The binder covers a mostly helical surface of a putative gram-negative pili assembly chaperone from an unclassified Cyanobium, where hydrophobic side chains lie among charged ones. The binder is a 116-residue nanobody, numbered sequentially rather than by an antibody scheme.

Target sequence (possibly a single domain): MNAPLFSTSESLLGSLCHEAQALRGRGIQLAQALERCCDRSLRDRLGAESRQVLSRRRELLEVAKAWQRQGRGHSLALELLVELSSRPIPVA

Starting nanobody: EVKLVESGGGLVQPGGSLRLSCAASGSIDNFLFIGWYRQTPGKQRDLVADIVLRRYINYGDSVKGRFTISRDNTKNTVYLQMNSLKPEDTAVYYCYGRLSSDNDYWGQGTQVTVSS

The predicted pose of the binder on its target:
């Protein structure tokens, strides 16, 4: 009864945090690659992926905000998801 | 706005199966999460299953292994396949979708009754 919802939220939050961490890392990699890239075709593809990364990060943040408003999953994992999804990606 | 319409409920014997459908008036890919809740009289609505960010699937503990959520983007429909039904699964099942932190939608519900 009480444990199922919380346990499910913790497991899902863990998965979302993992994705958020990976997205931030990929965003850093993309920023570095764009700094070095001379080829226009590759630069366009890297730029498109960078925009997809930013869009997905916004979605993760919106899920976290929705769950905070619902009182669902008020835990350290939810706070971590907000941090990982909102921390700026360094640009060169 | 977006409209969610459930169908597929009914009366079934214990051990039986049903498939619920939730048809959305727009693309289901626009939802941050979309899925199913259920409610028995006098109780709060409980999460049954949802799809989060088009990728993650989440089940309530009491339905894991028995229920399967899925989607068909060409029909803008989310399904709940319910197997090995028990009397405890008797409830009104609601489709629920959230577009943003501020914007959500509920269907009107479909009755599922599991009784011999």
């Amino acid at each position: 009864m009480n444990a199922p919802l919380f346990s499910t939220s913790e497991s899902l939050l863990g998965s979302l945090c993992h994705e958020a961490q990976a997205l931030r890392g990929r965003g850093i990699q993309l920023a570095q690659a764009l700094e070095r890239c001379c080829d226009r075709s590759l630069r366009d593809r890297l730029g498109a992926e960078s925009r997809q990364v930013l869009s997905r990060r916004r979605e993760l943040l919106e899920v976290a905000k929705a769950w905070q408003r619902q009182g669902r999953g008020h835990s350290l994992a939810l706070e971590l998801l907000v941090e990982l999804s909102s921390r700026p990606i360094p640009v060169a | 706005e977006v409209k969610l319409v459930e169908s597929g409920g009914g009366l079934v014997q214990p051990g039986g199966s049903l498939r619920l459908s939730c048809a959305a008036s727009g693309s289901i890919d626009n939802f941050l999460f979309i899925g199913w809740y259920r409610q028995t009289p006098g109780k709060q609505r409980d999460l049954v299953a949802d799809i989060v960010l088009r990728r993650y699937i989440n089940y309530g503990d009491s339905v894991k292994g028995r229920f399967t959520i899925s989607r068909d983007n060409t029909k803008n429909t989310v399904y709940l396949q319910m197997n090995s039904l028990k009397p405890e699964d008797t409830a009104v099942y609601y489709c629920y979708g959230r577009l943003s932190s501020d914007n959500d939608y509920w269907g009107q519900g479909t009755q599922v009754t599991v009784s011999s």

The nanobody's CDR2 lies against target L12, L16, L60, V63 and W67, with salt bridges to E19 and E59. CDR1 shares this patch, and CDR3 reaches target E62, R69 and Q70. All structures and effects on binding here are computational predictions, not measurements. Each step mutates the parent sequence, the best design so far.

## Step 1: I57A and N58Y

Together, I57A and N58Y are expected to hurt binding badly. In the parent's CDR2, I57 has no stable contact and N58 rests on target L12. The variant cannot be placed reliably on the target, so the cause is unclear.

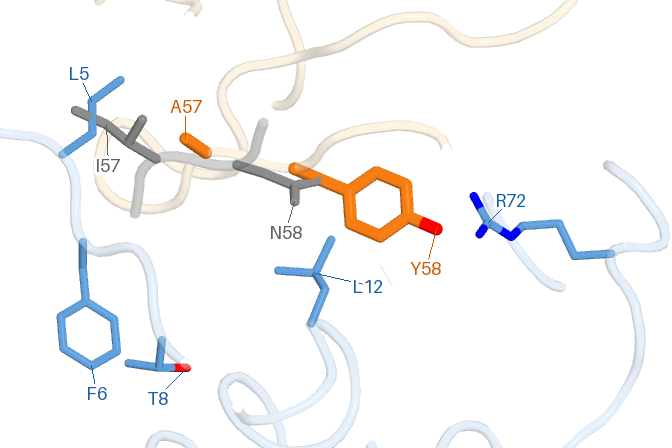
I57A and N58Y near target L5, F6, T8, L12 and R72, with old side chains gray, new ones orange and target residues blue. Dashes in these pictures mark polar contacts in a single prediction; the text goes by what most predictions agree on, which may be fewer bonds.

## Step 2: D50Y and V52T

D50Y with V52T is expected to hurt greatly. Binder D50 has no lasting contact, while V52 nestles against target L12, V63 and W67. Threonine's hydroxyl may suit that greasy pocket poorly, but no dependable complex emerges to show it.

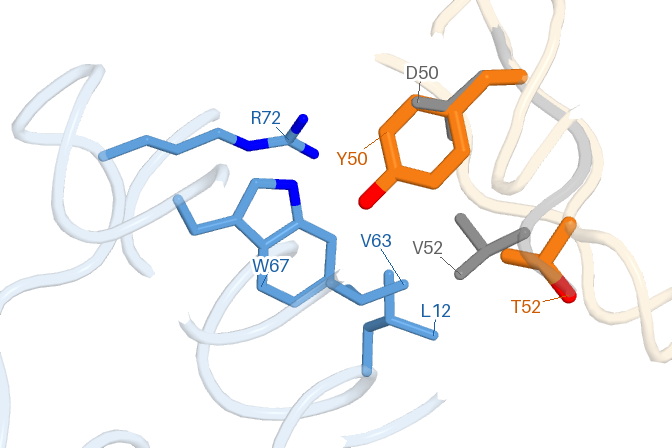
D50Y and V52T laid onto the earlier pose, near target L12, V63, W67 and R72.

## Step 3: Y56T and D102W

Y56T and D102W are expected to hurt severely. Binder Y56 spans target L12, S15 and L16 and hydrogen-bonds to E19, while D102 in CDR3 pairs with target R69. Threonine lacks the reach and tryptophan the charge, and either could explain why the variant's placement is uncertain.

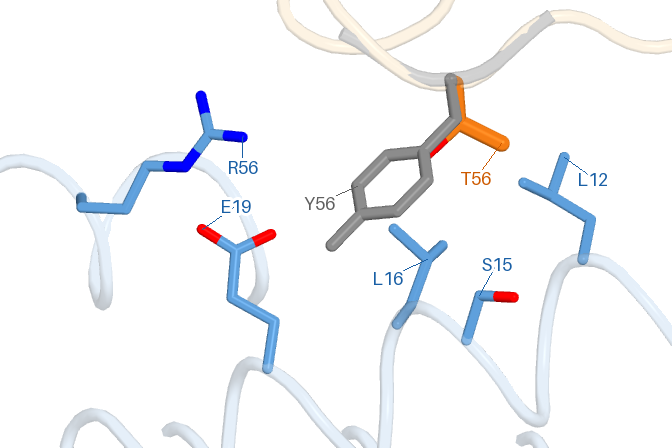
Y56T laid onto the earlier pose, near target L12, S15, L16 and E19.

## Step 4: R54K and Y56F

R54K plus Y56F is also expected to hurt badly. Lysine keeps the charge that binder R54 offers target E59, but is shorter. Phenylalanine keeps the ring but loses the hydroxyl that can bond to target E19. These details may matter, though the model finds no convincing pose.

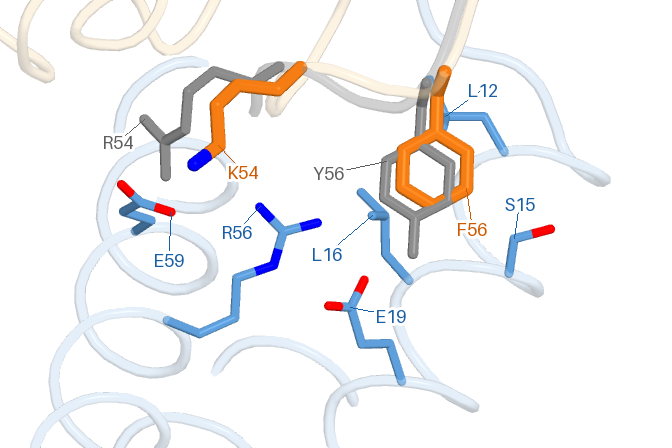
R54K and Y56F near target L12, L16, E19, R56 and E59.

## Step 5: N58Y and L99I

N58Y with L99I is expected to help greatly, and the variant becomes the parent sequence. Binder Y58 trades asparagine's contact with target L12 for T8 and S9, and framework L47 gains target R72. Position 99 in CDR3 has no stable contact either way. The broader ring plausibly contributes, but N58Y was also in step 1, so it is not enough in every context.

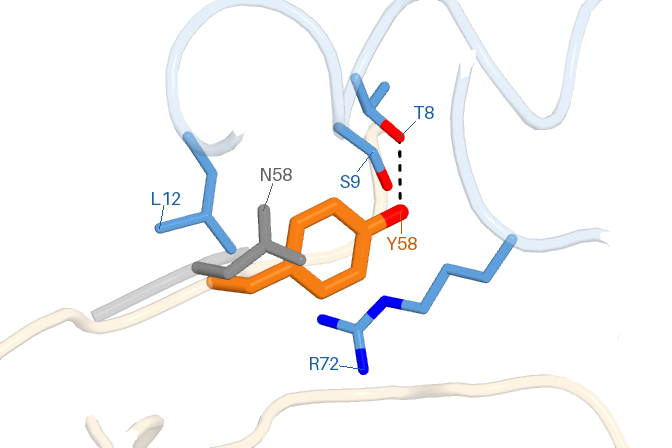
N58Y near target T8, S9, L12 and R72.

## Step 6: I57A and R98L

On the new parent, I57A and R98L are expected to hurt considerably. Binder A57 gains contact with target L5 and a backbone hydrogen bond to F6, and L98 still touches target A66. However, binder V52 loses target W67, and L47 loses R72. Both variants carrying I57A fare poorly, which casts suspicion on it without isolating it.

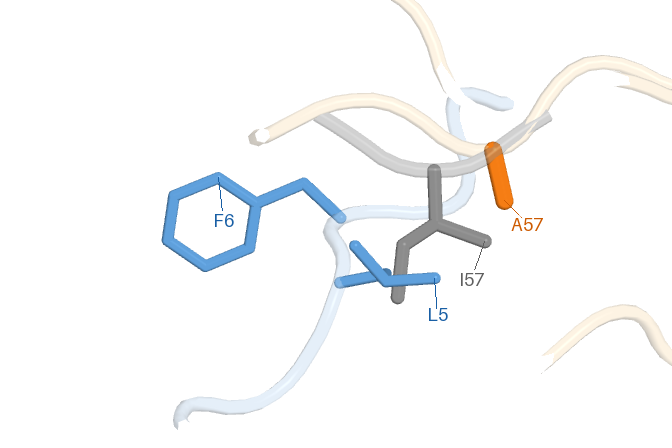
I57A near target L5 and F6.

## Step 7: F33I and R54Y

F33I and R54Y are expected to hurt substantially. In CDR1, position 33 shifts from target A66 and W67 to V63 and W67. Binder Y54 offers target E59 a hydrogen bond in place of a salt bridge, while R55 loses its bridge to target E19 and Y96 its bond to Q70. Weaker charge pairing is a plausible cause.

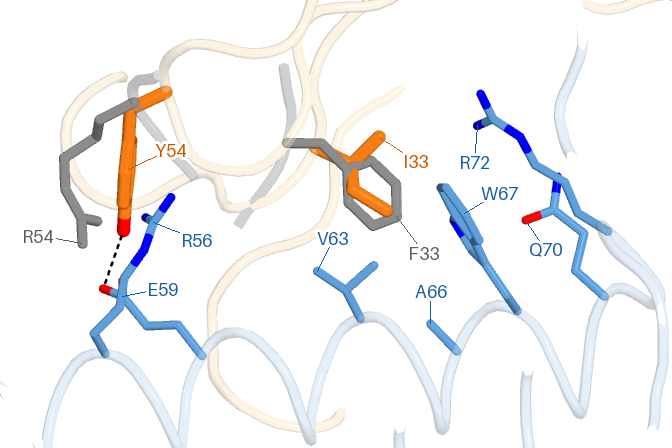
F33I and R54Y near target E59, V63, A66 and W67.

## Step 8: Y96R and S101T

The CDR3 pair Y96R and S101T is expected to hurt a great deal. The parent's Y96 hydrogen-bonds to target Q70, and its S101 to target E62 and R69. The replacements only graze these partners, and binder D50 loses a salt bridge that it makes with target R72 in this parent. Losing these polar anchors probably loosens the fit.

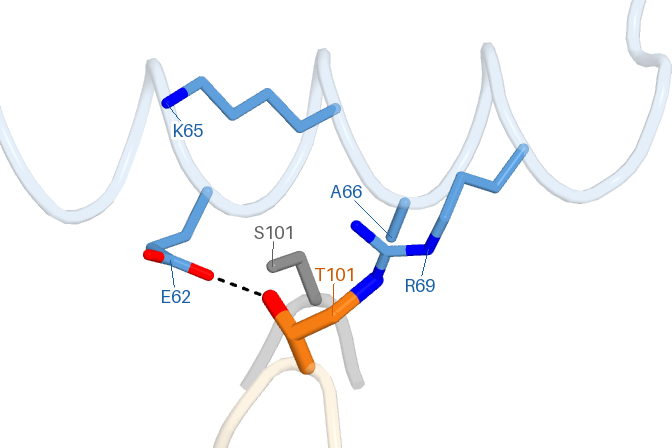
S101T near target E62, K65, A66 and R69.

## Step 9: Y56V and Y59D

Y56V with Y59D is expected to hurt heavily, and yields no reliable pose. Binder Y59 has no consistent contact in the parent, whereas valine at 56 cannot both cover target L12 and L16 and bond to E19. Every replacement of binder Y56 has fared badly, though always alongside another mutation.

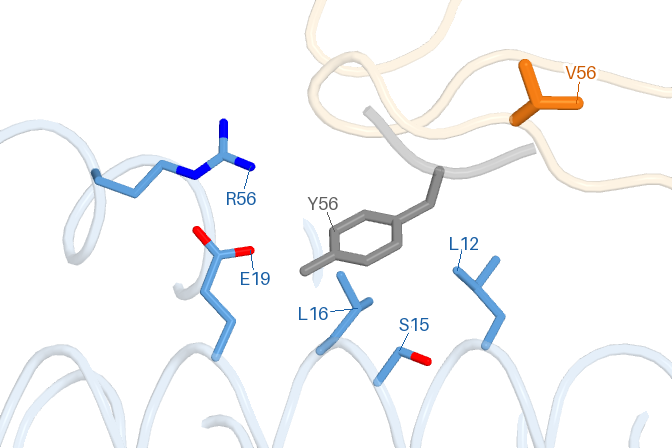
Y56V laid onto the earlier pose, near target L12, S15, L16 and E19.

## Step 10: Y58F and Y59W

Y58F and Y59W are expected to hurt sharply. Binder Y58, which lies on target T8 and S9, loses its hydroxyl, and its neighbor grows bulkier. The variant has no trustworthy placement, and the parent's contacts do not explain why.

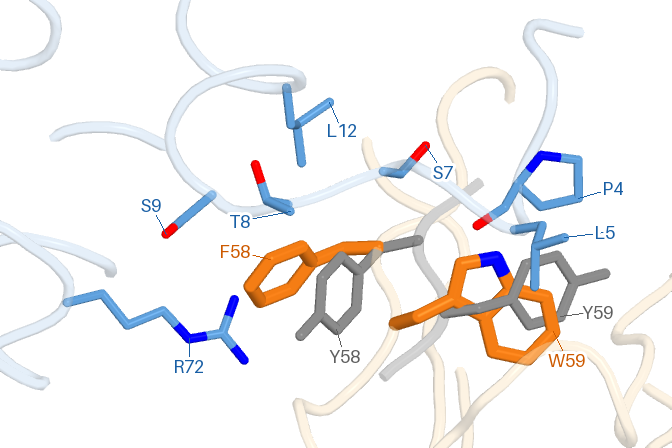
Y58F and Y59W near target L5, S7, T8 and S9.

## Step 11: D50Y and R55K

D50Y plus R55K is expected to hurt markedly. The salt bridges from binder D50 to target R72 and from binder R55 to target E19 both disappear, and the new side chains only brush the surface. The nanobody shifts, suggesting that these pairs help hold it in position.

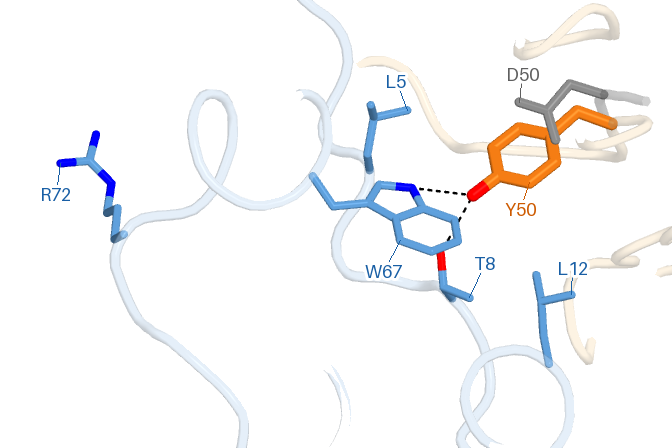
D50Y near target T8, L12, W67 and R72.

## Step 12: F33W and S101Q

F33W and S101Q are expected to hurt badly. Binder W33 adds target V63 and Q70 to phenylalanine's contacts, but Y96 loses its bond to Q70. Binder Q101 keeps the backbone bond to target R69 and loses both bonds to E62. The extra bulk may displace useful hydrogen bonds.

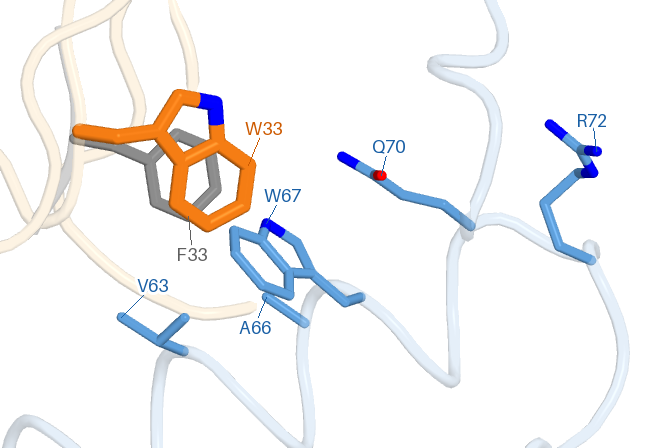
F33W near target V63, A66, W67 and Q70.

## Step 13: R54Y and S100N

R54Y with S100N is expected to hurt severely, leaving no credible pose. Binder S100 only skims target E62, whereas R54 pairs with target E59. As in step 7, removing that positive charge is the likelier cause, even though it sits near the target's positive R56.

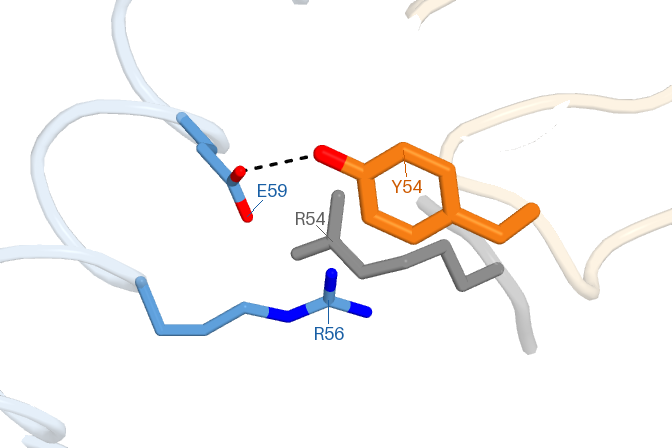
R54Y near target R56 and E59.

## Step 14: F33I and S101A

F33I and S101A are expected to make little difference, so the parent stays. Binder I33 contacts target V63 and W67, and A101 keeps a backbone bond to target E62. The pose shifts, giving up contacts with target Q70 and R72 while binder D102 gains a bridge to R69. F33I can thus be tolerated, pointing toward R54Y in step 7.

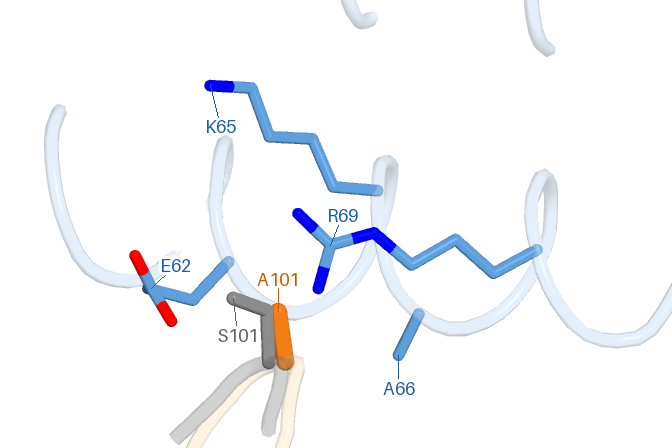
S101A near target E62, K65, A66 and R69.

## Step 15: F33A and R98L

F33A with R98L is expected to help, and this variant becomes the parent sequence. Binder A33 gives up target A66 and W67, while L98 keeps A66 without placing a positive charge beside target R69. Binder D104 now pairs with R69, and S101 settles against target E62 and K65. Less crowding and repulsion may let CDR3 sit better, although R98L did not rescue step 6.

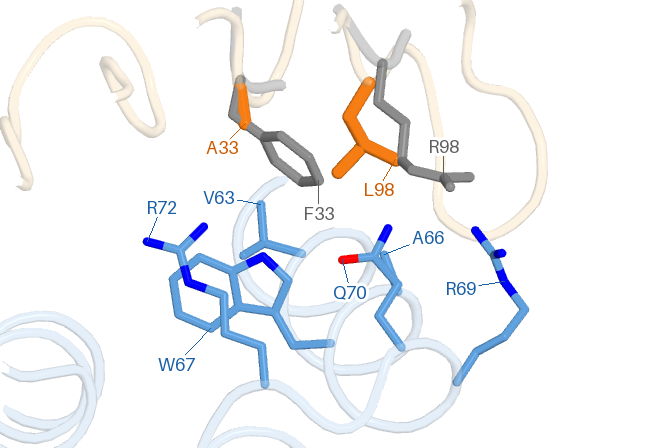
F33A and R98L near target A66, W67 and R69.

## Step 16: L98R and S101A

L98R and S101A are expected to hurt greatly. Binder R98 still touches target A66, and A101 keeps its backbone bonds but loses the side-chain bond to target E62. The bridge to target R69 passes from binder D104 to D102. Since S101A was tolerated in step 14, the restored arginine may be responsible, though the backgrounds differ.

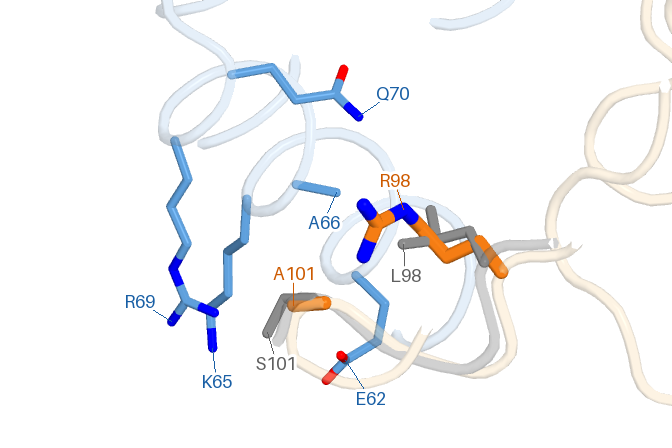
L98R and S101A near target E62, K65, A66 and R69.

## Step 17: D102S and D104H

D102S with D104H is expected to leave binding about the same, and the parent stays. Binder position 102 hardly reaches target R69 either way, and H104 loses the salt bridge to it, while S101 gains target A66. That bridge appears dispensable.

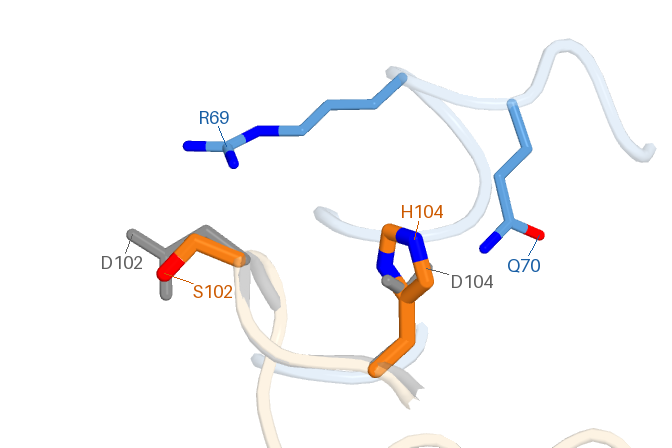
D102S and D104H near target R69 and Q70.

## What the target wants

The best design comes from step 15 and carries F33A, N58Y, R98L and L99I. It is predicted to bind far better than the start, with a confidently modelled interface.

Final nanobody: EVKLVESGGGLVQPGGSLRLSCAASGSIDNFLAIGWYRQTPGKQRDLVADIVLRRYIYYGDSVKGRFTISRDNTKNTVYLQMNSLKPEDTAVYYCYGLISSDNDYWGQGTQVTVSS

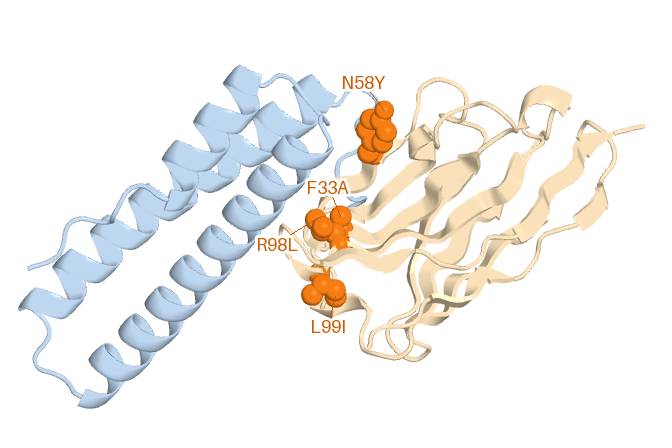
The final complex, with the target pale blue, the binder pale orange and side chains that differ from the start as orange spheres.

Mutations came in pairs, so preferences at single positions are inferences. The predictions favor an interface carried by CDR2. Hydrophobic binder V52 and L53, with L32 from CDR1, cover the patch around target L60, V63 and W67. Binder Y56 supplies a ring for target L12 and L16 and a hydroxyl for E19. Binder I57, Y58 and Y59 line the target's N-terminal loop, with backbone bonds from 57 and 59.

Around this core, the predictions favor binder arginines at 54 and 55 for target E59 and E19, and aspartate at 50 for target R72. In CDR3, they favor Y96 for target Q70, a small residue at 101 beside target E62, and leucine at 98 together with alanine at 33. They disfavor variants that replace the CDR2 tyrosines or arginines, even conservatively, shrink I57, or enlarge positions 33 and 101.